Mutations in a minibinder modelled against a Lactobacillus S24 family peptidase

The target was an S24 family peptidase from Lactobacillus.

Target sequence: MSNRKKLPKNLEKLSPDDFMLIPLLESLKLGVNNFAPSNIADYIKIYHPTKFDKSHSLFAVKCKDNNLEPQIFKNDIMIIHPQQTAKFGDIVAFKTPYSITFGKVIDAGHVGFVNKKSQYFPGAKVDLGIVGRVISVRRVL

Starting binder sequence: MSEEIAEEILEILEEARRAKEEIEEEMAKVQFAYINFLININESRLTEEEYEEVERIERRYERIMDRAFRALRALKRLIRRLEELVEELEEEEE

Predicted structure:
Amino acid sequence: MSNRKKLPKNLEKLSPDDFMLIPLLESLKLGVNNFAPSNIADYIKIYHPTKFDKSHSLFAVKCKDNNLEPQIFKNDIMIIHPQQTAKFGDIVAFKTPYSITFGKVIDAGHVGFVNKKSQYFPGAKVDLGIVGRVISVRRVL
Amino acid sequence: MSEEIAEEILEILEEARRAKEEIEEEMAKVQFAYINFLININESRLTEEEYEEVERIERRYERIMDRAFRALRALKRLIRRLEELVEELEEEEE
């Protein structure tokens, strides 16, 4: 009876299962209902950074306007880490009285829109509005 | 006899797949609750004591989720290896 042998063990297979699913929200809203089923459009695979860190807190939102061009286009998928701090140049989600919207930090503690003409809105000194930072963008062509 | 063993392996494989899906679902529920908490907290209005507690909760959450992810990854690998074994056994019997 012959013994069967498999291929040499040094041909270790790379696992396609080393990803996480994060929620893609229809919109990022004020309040606690962001993850209600009606507000989850899809789930996105991201390659898991195996050693880390804050990857278990990520979520995504599709960009709905042109205010972040040319860095982020309408329909780009923004991958967001929830946080209340940011540095100059970061793209952040922040609160307004009516909604949560996105802008680029353009001085110490202020948030402004970046568009074709780089329009600027001064933020509050305390900046009570930042709720997340865009850490990467996925664009489907 | 070997048919009975293959059937048992297939039953185990289906149970493992169901467990994987259940674990993924529960991890998502915990994750969503935690992210909502982070989005709605106002750190500037916490006492020093409350801020430290939030930081401890964050570290504990990330550690638990990391361990759960590693366990899930191991389960996914086991499932794939069992699928490959079943496929090899079926080809050998042909």

All structures and outcomes described here were computed from models of the binding interface, and none was measured.

Trial 1 introduced E62R in the binder's second helix. Glu62 had no assignable contacts, because the starting design could not be docked reliably. The ranking was essentially unchanged, and the starting design remained the running best. Reversing this charge left the binding mode unresolved.

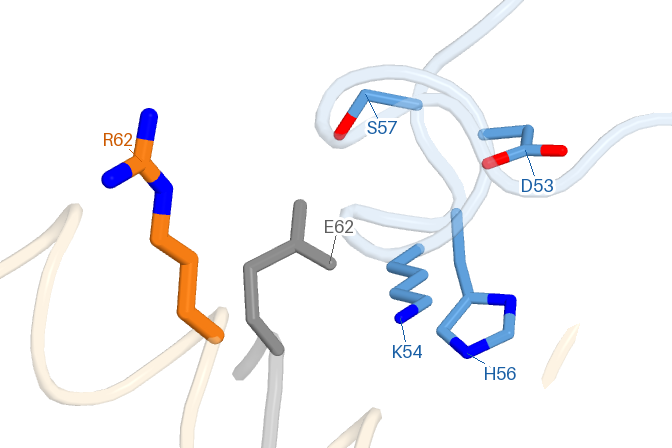
E62R near target Asp53, Lys54, His56 and Ser57, with the old side chain in gray, the new one in orange and target residues in blue. Dashes in these pictures mark polar contacts in a single prediction; the text goes by what most predictions agree on, which may be fewer bonds.

Trial 2 replaced the same unplaced glutamate with an aromatic residue, E62F. The calculation showed no preference, and the mutation was dropped. Phenylalanine, like arginine, failed to settle the binder on the target.

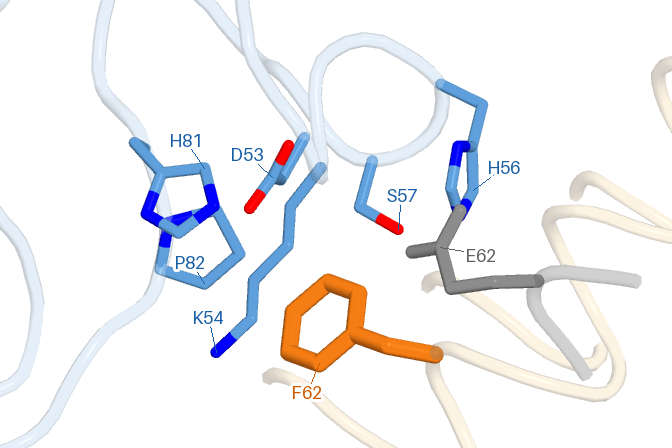
E62F with target Asp53, Lys54, His56, Ser57, His81 and Pro82.

Trial 3 combined K20R+E43W, in the first helix and the loop after it, where neither original residue had defined contacts. The variant ranked better and became the running best. A binding pose emerged, with binder Trp43 against target Gln84 and binder Arg20 making no consistent contact. The broad indole ring may have supplied an anchor, although the mutations were not tested separately.

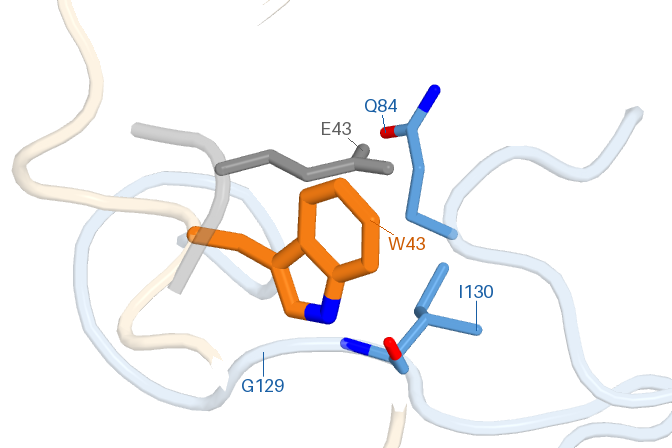
E43W with target Gln84, Gly129 and Ile130, the old binder superposed on the new pose.

Trial 4 tested I35D+I41Y. Binder Ile35, in the first helix, had rested on target Phe35, Ser57 and Phe59, and the backbone of loop residue Ile41 had hydrogen-bonded to target Lys95. The ranking held level, and neither mutation was kept. In a shifted pose, Asp35 contacted target Phe35, His56 and Pro82 and hydrogen-bonded to His56 and Ser57, perhaps compensating for lost hydrophobic packing. Tyr41 preserved the backbone bond.

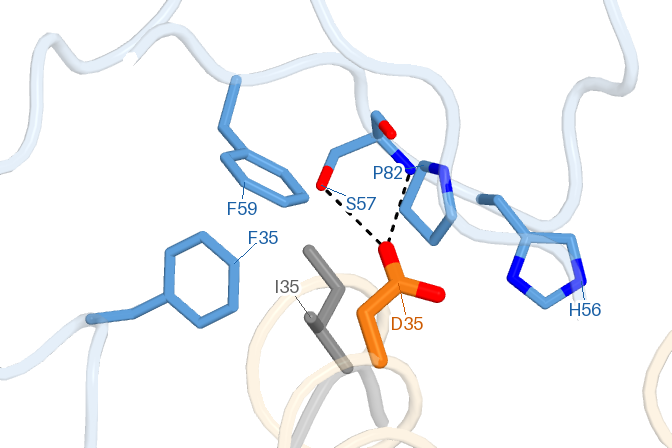
I35D with target Phe35, His56, Ser57, Phe59 and Pro82.

Trial 5 made the conservative mutation I35L at the binder position facing target Phe35, Ser57 and Phe59. The modelled interface improved, and this became the running best. Leu35 kept those partners and added target Pro82, while binder Ile39 gained packing on target Phe35. Leucine branches farther from the backbone than isoleucine, which probably fitted this largely nonpolar patch better.

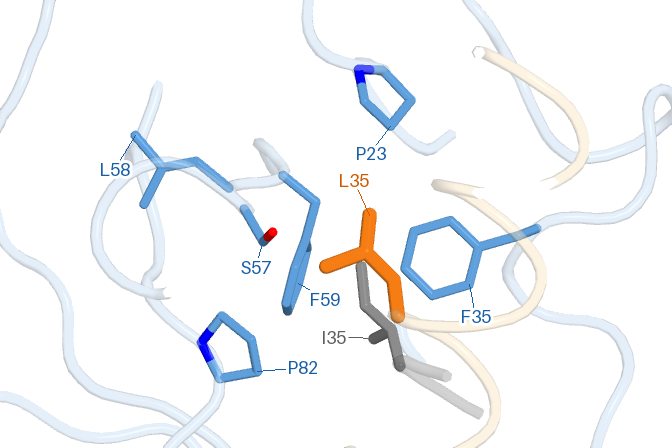
I35L with target Pro23, Phe35, Ser57, Leu58, Phe59 and Pro82.

Trial 6 introduced L35K+E62D. Binder Leu35 had occupied the patch around target Phe35 and Phe59, while Glu62 had hydrogen-bonded to the backbone of target Lys54 and lain near the like-charged Asp53. The variant was a far poorer predicted binder and was discarded. It could no longer be placed reliably. Lysine may have been unable to bury its charge or find the polar bonds that aspartate had made there, but the shortening at position 62 could also have contributed.

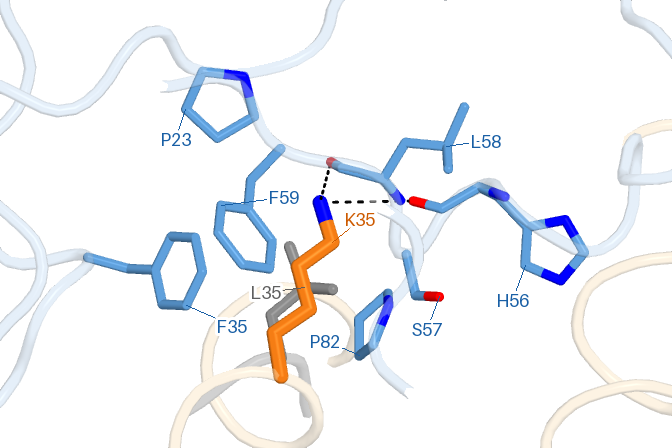
L35K with target Pro23, Phe35, His56, Ser57, Leu58, Phe59 and Pro82.

Trial 7 altered the end of the first helix with L38D+N40H. Binder Leu38 had lain against target Pro82, and Asn40 had grazed target Gly31, Val32 and Lys95. The calculation strongly disfavored the pair, which was rejected. The binding mode again became uncertain. Exchanging a nonpolar contact with proline for a carboxylate was a plausible cause, though the histidine's role was not isolated.

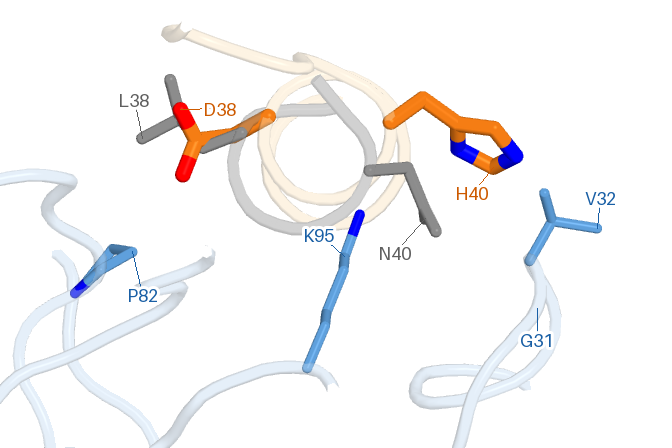
L38D+N40H with target Gly31, Val32, Pro82 and Lys95, the variant superposed on the earlier pose.

Trial 8 applied A28L+Y34L in the first helix. Binder Ala28 had lacked a stable partner, and Tyr34 had packed on target Ser57. This pair was expected to enhance affinity and was carried forward. The new leucines made only light contact, Leu28 with target Tyr43 and Leu34 with target Ser57. However, the pose shifted, and binder Leu35 reached target Pro23 and Leu58, so the benefit may have come from reseating the helix.

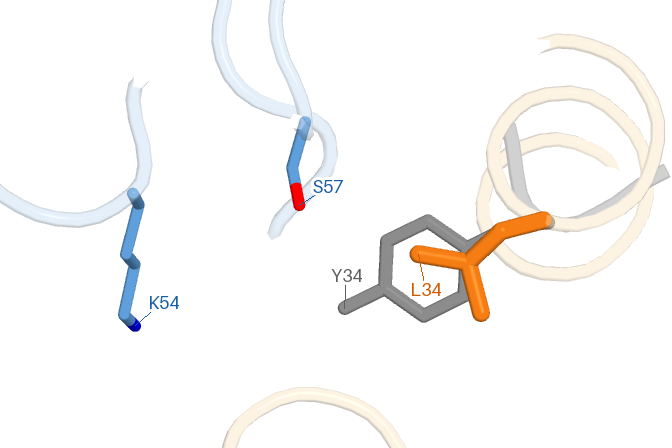
Y34L with target Lys54 and Ser57.

Trial 9 tested Q31M, where binder Gln31 had brushed target Met20 through Pro23, His56 and Leu58. The variant ranked about the same, and glutamine was retained. Met31 touched the same residues just as lightly, apparently too loosely for its greater hydrophobicity to matter.

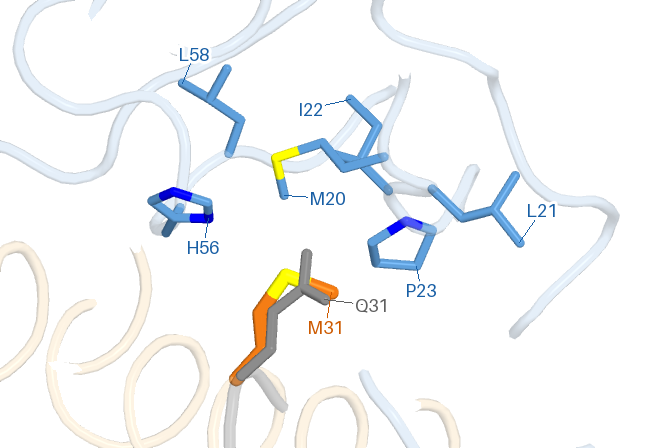
Q31M with target Met20, Leu21, Ile22, Pro23, His56 and Leu58.

Trial 10 placed a tyrosine in each helix through Q31Y+D66Y. Binder Gln31 had only those glancing contacts, and Asp66 had skimmed target Thr50 and His56. The modelled interface deteriorated sharply, leaving the running best in place. No dependable pose remained. One or both rigid rings may have been too bulky for the space between the proteins.

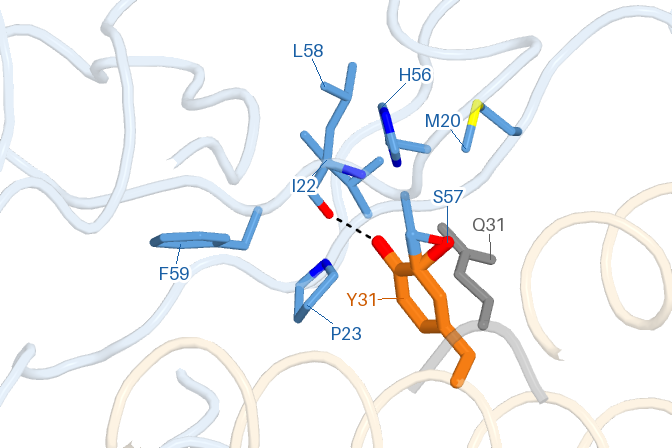
Q31Y with target Met20, Ile22, Pro23 and His56 through Phe59.

Trial 11 combined F32M+K76R. Binder Phe32, in the first helix, had packed on target Pro23, Phe35, Ile40 and Tyr43, and Lys76, in the second, on target Asp17. The result was a better predicted binder and the new running best. Met32 kept these partners except Tyr43, and Arg76 hydrogen-bonded to the backbone of target Asp17 and Phe19. Binder Leu28 also reached target Leu21, and binder Gln31 bonded to the backbone of target Leu58. Methionine's flexibility and arginine's multiple hydrogen-bond donors could each have helped.

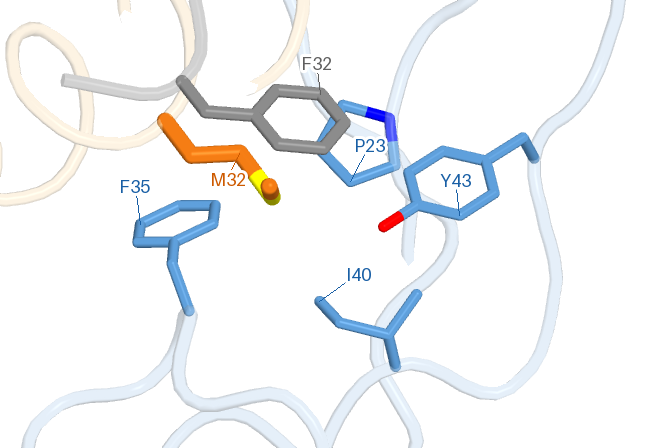
F32M with target Pro23, Phe35, Ile40 and Tyr43.

Trial 12 enlarged binder Leu28, now resting on target Leu21 and Tyr43, with L28F. The calculation neither favored nor disfavored it, so leucine stayed. Phe28 contacted Tyr43 but not Leu21, and binder Gln31 lost its hydrogen bond. The ring seemed to rearrange the packing without improving it.

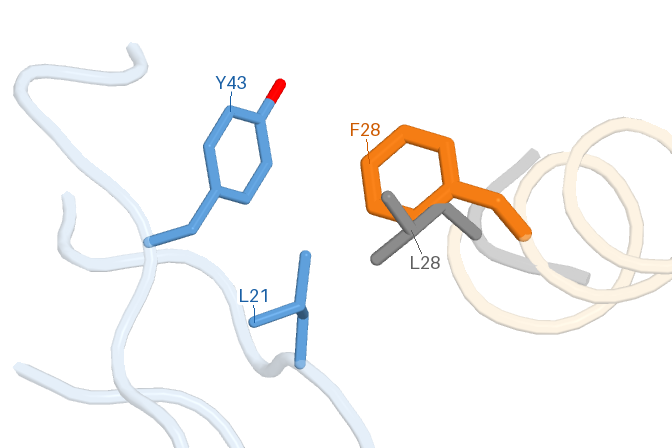
L28F with target Leu21 and Tyr43.

Trial 13 removed negative charge from the second helix with E62L+D66L. Binder Glu62 had packed on target Lys54 and hydrogen-bonded to His56 and Ser57, while Asp66 had lightly touched His56. The ranking hardly moved, and the pair was not adopted. Leu62 only grazed target Asp53 and His56, and Leu66 had no lasting contact. The lost bonds may have been worth little after the cost of shedding water from a carboxylate.

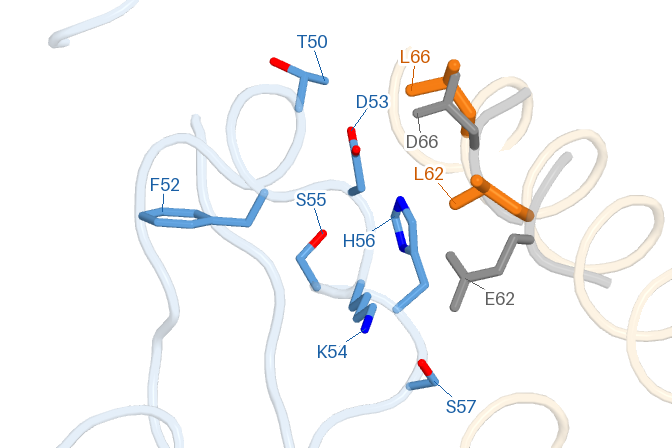
E62L+D66L with target Thr50 and Phe52 through Ser57.

Trial 14 introduced I39Y+E84W. Binder Ile39, in the first helix, had packed on target Phe35 and Phe59, and Glu84, in the second, had lain near the like-charged target Glu12. Predicted affinity was about the same, and the running best stood. Tyr39 additionally reached target Leu28, Pro82 and Val131, and Trp84 met target Leu7. Losses elsewhere, including the contact of binder Leu28 with target Leu21, may have offset these gains.

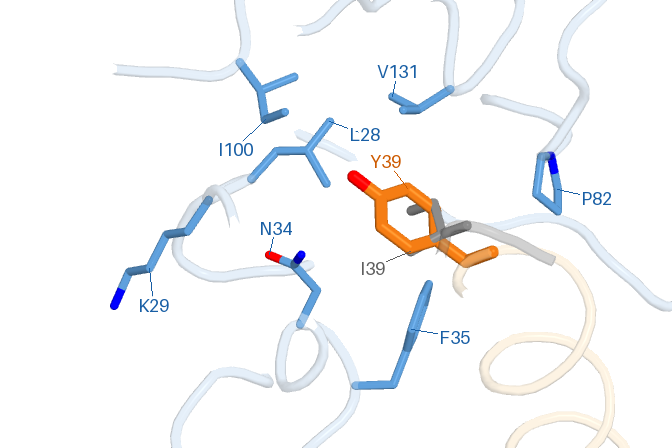
I39Y with target Leu28, Phe35, Pro82 and Val131.

Trial 15 repeated Q31M in a background that now included Met32 and Arg76, where binder Gln31 hydrogen-bonded to the backbone of target Leu58. The calculation favored the mutation, and it was kept. Met31 packed on target Met20, Ile22 and Ser57, while binder Ile39 gained contact with target Val131 and a backbone bond to Lys95, although a salt bridge from binder Glu58 to target Lys54 was lost. The contrast with trial 9 suggested that the intervening mutations had brought methionine within reach of its nonpolar partners.

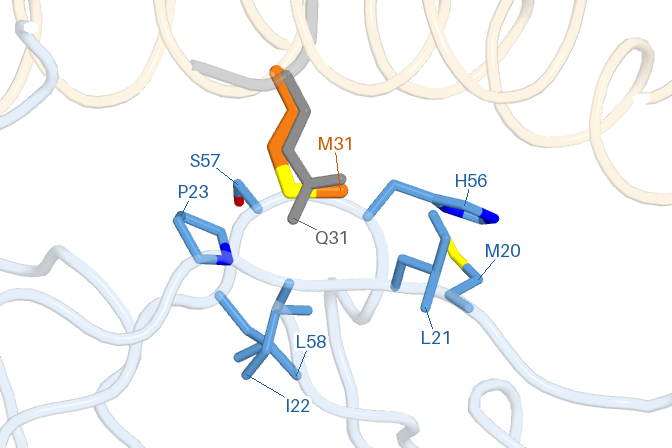
Q31M with target Met20 through Pro23 and His56 through Leu58.

Trial 16 tested E24A+M32W in the first helix. Binder Glu24 had leaned on target Leu21, and Met32 on target Pro23, Phe35 and Tyr43. The variant ranked far worse and was discarded. Ala24 made no stable contact. Trp32 retained methionine's partners, but the pose shifted and binder Leu28 lost both target Leu21 and Tyr43. The indole may have pushed the helix away, with the truncation at position 24 possibly adding to the loss.

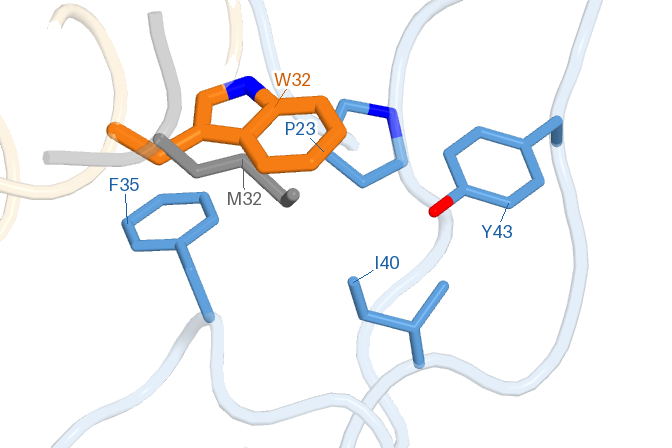
M32W with target Pro23, Phe35, Ile40 and Tyr43.

The best design overall came from trial 15 and carried K20R+A28L+Q31M+F32M+Y34L+I35L+E43W+K76R. It ranked far better than the start and had a confidently predicted interface.

Final binder sequence: MSEEIAEEILEILEEARRAREEIEEEMLKVMMALLNFLININWSRLTEEEYEEVERIERRYERIMDRAFRALRALRRLIRRLEELVEELEEEEE

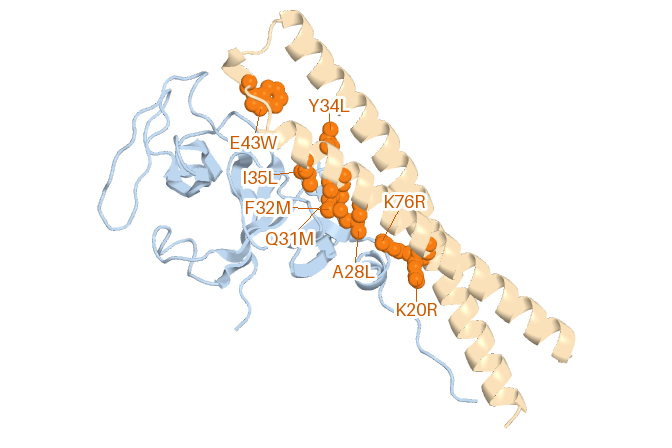
The final complex, with the target in pale blue, the binder in pale orange and side chains differing from the start as orange spheres.

Overall, the predictions favored medium-sized hydrophobic side chains along the binder's first helix. Leu35 sat at the center, against target Phe35, Leu58, Phe59 and Pro82, with Leu38 and Ile39 extending that surface. Leu28, Met31 and Met32 covered the target strand from Met20 to Pro23 and the neighboring Tyr43, and loop residue Trp43 rested on target Gln84. On the second helix, the favored design placed Phe69 against target Phe19, Met20 and Pro49, and used Arg73, Arg76 and Arg80 to meet the acidic loop at target Asp17 and Asp18. Binder positions 61, 62, 65 and 66 surrounded target His56, though the acidic residues at 62 and 66 could be replaced by leucine with little predicted effect.

The calculations disfavored variants containing Lys35, Asp38, Tyr31 or Trp32, each tested alongside another mutation. They therefore argued for caution with charges on the binder's hydrophobic face and with large rings at positions 31 and 32. Aromatic residues at binder positions 28 and 39 were tolerated but offered no predicted advantage.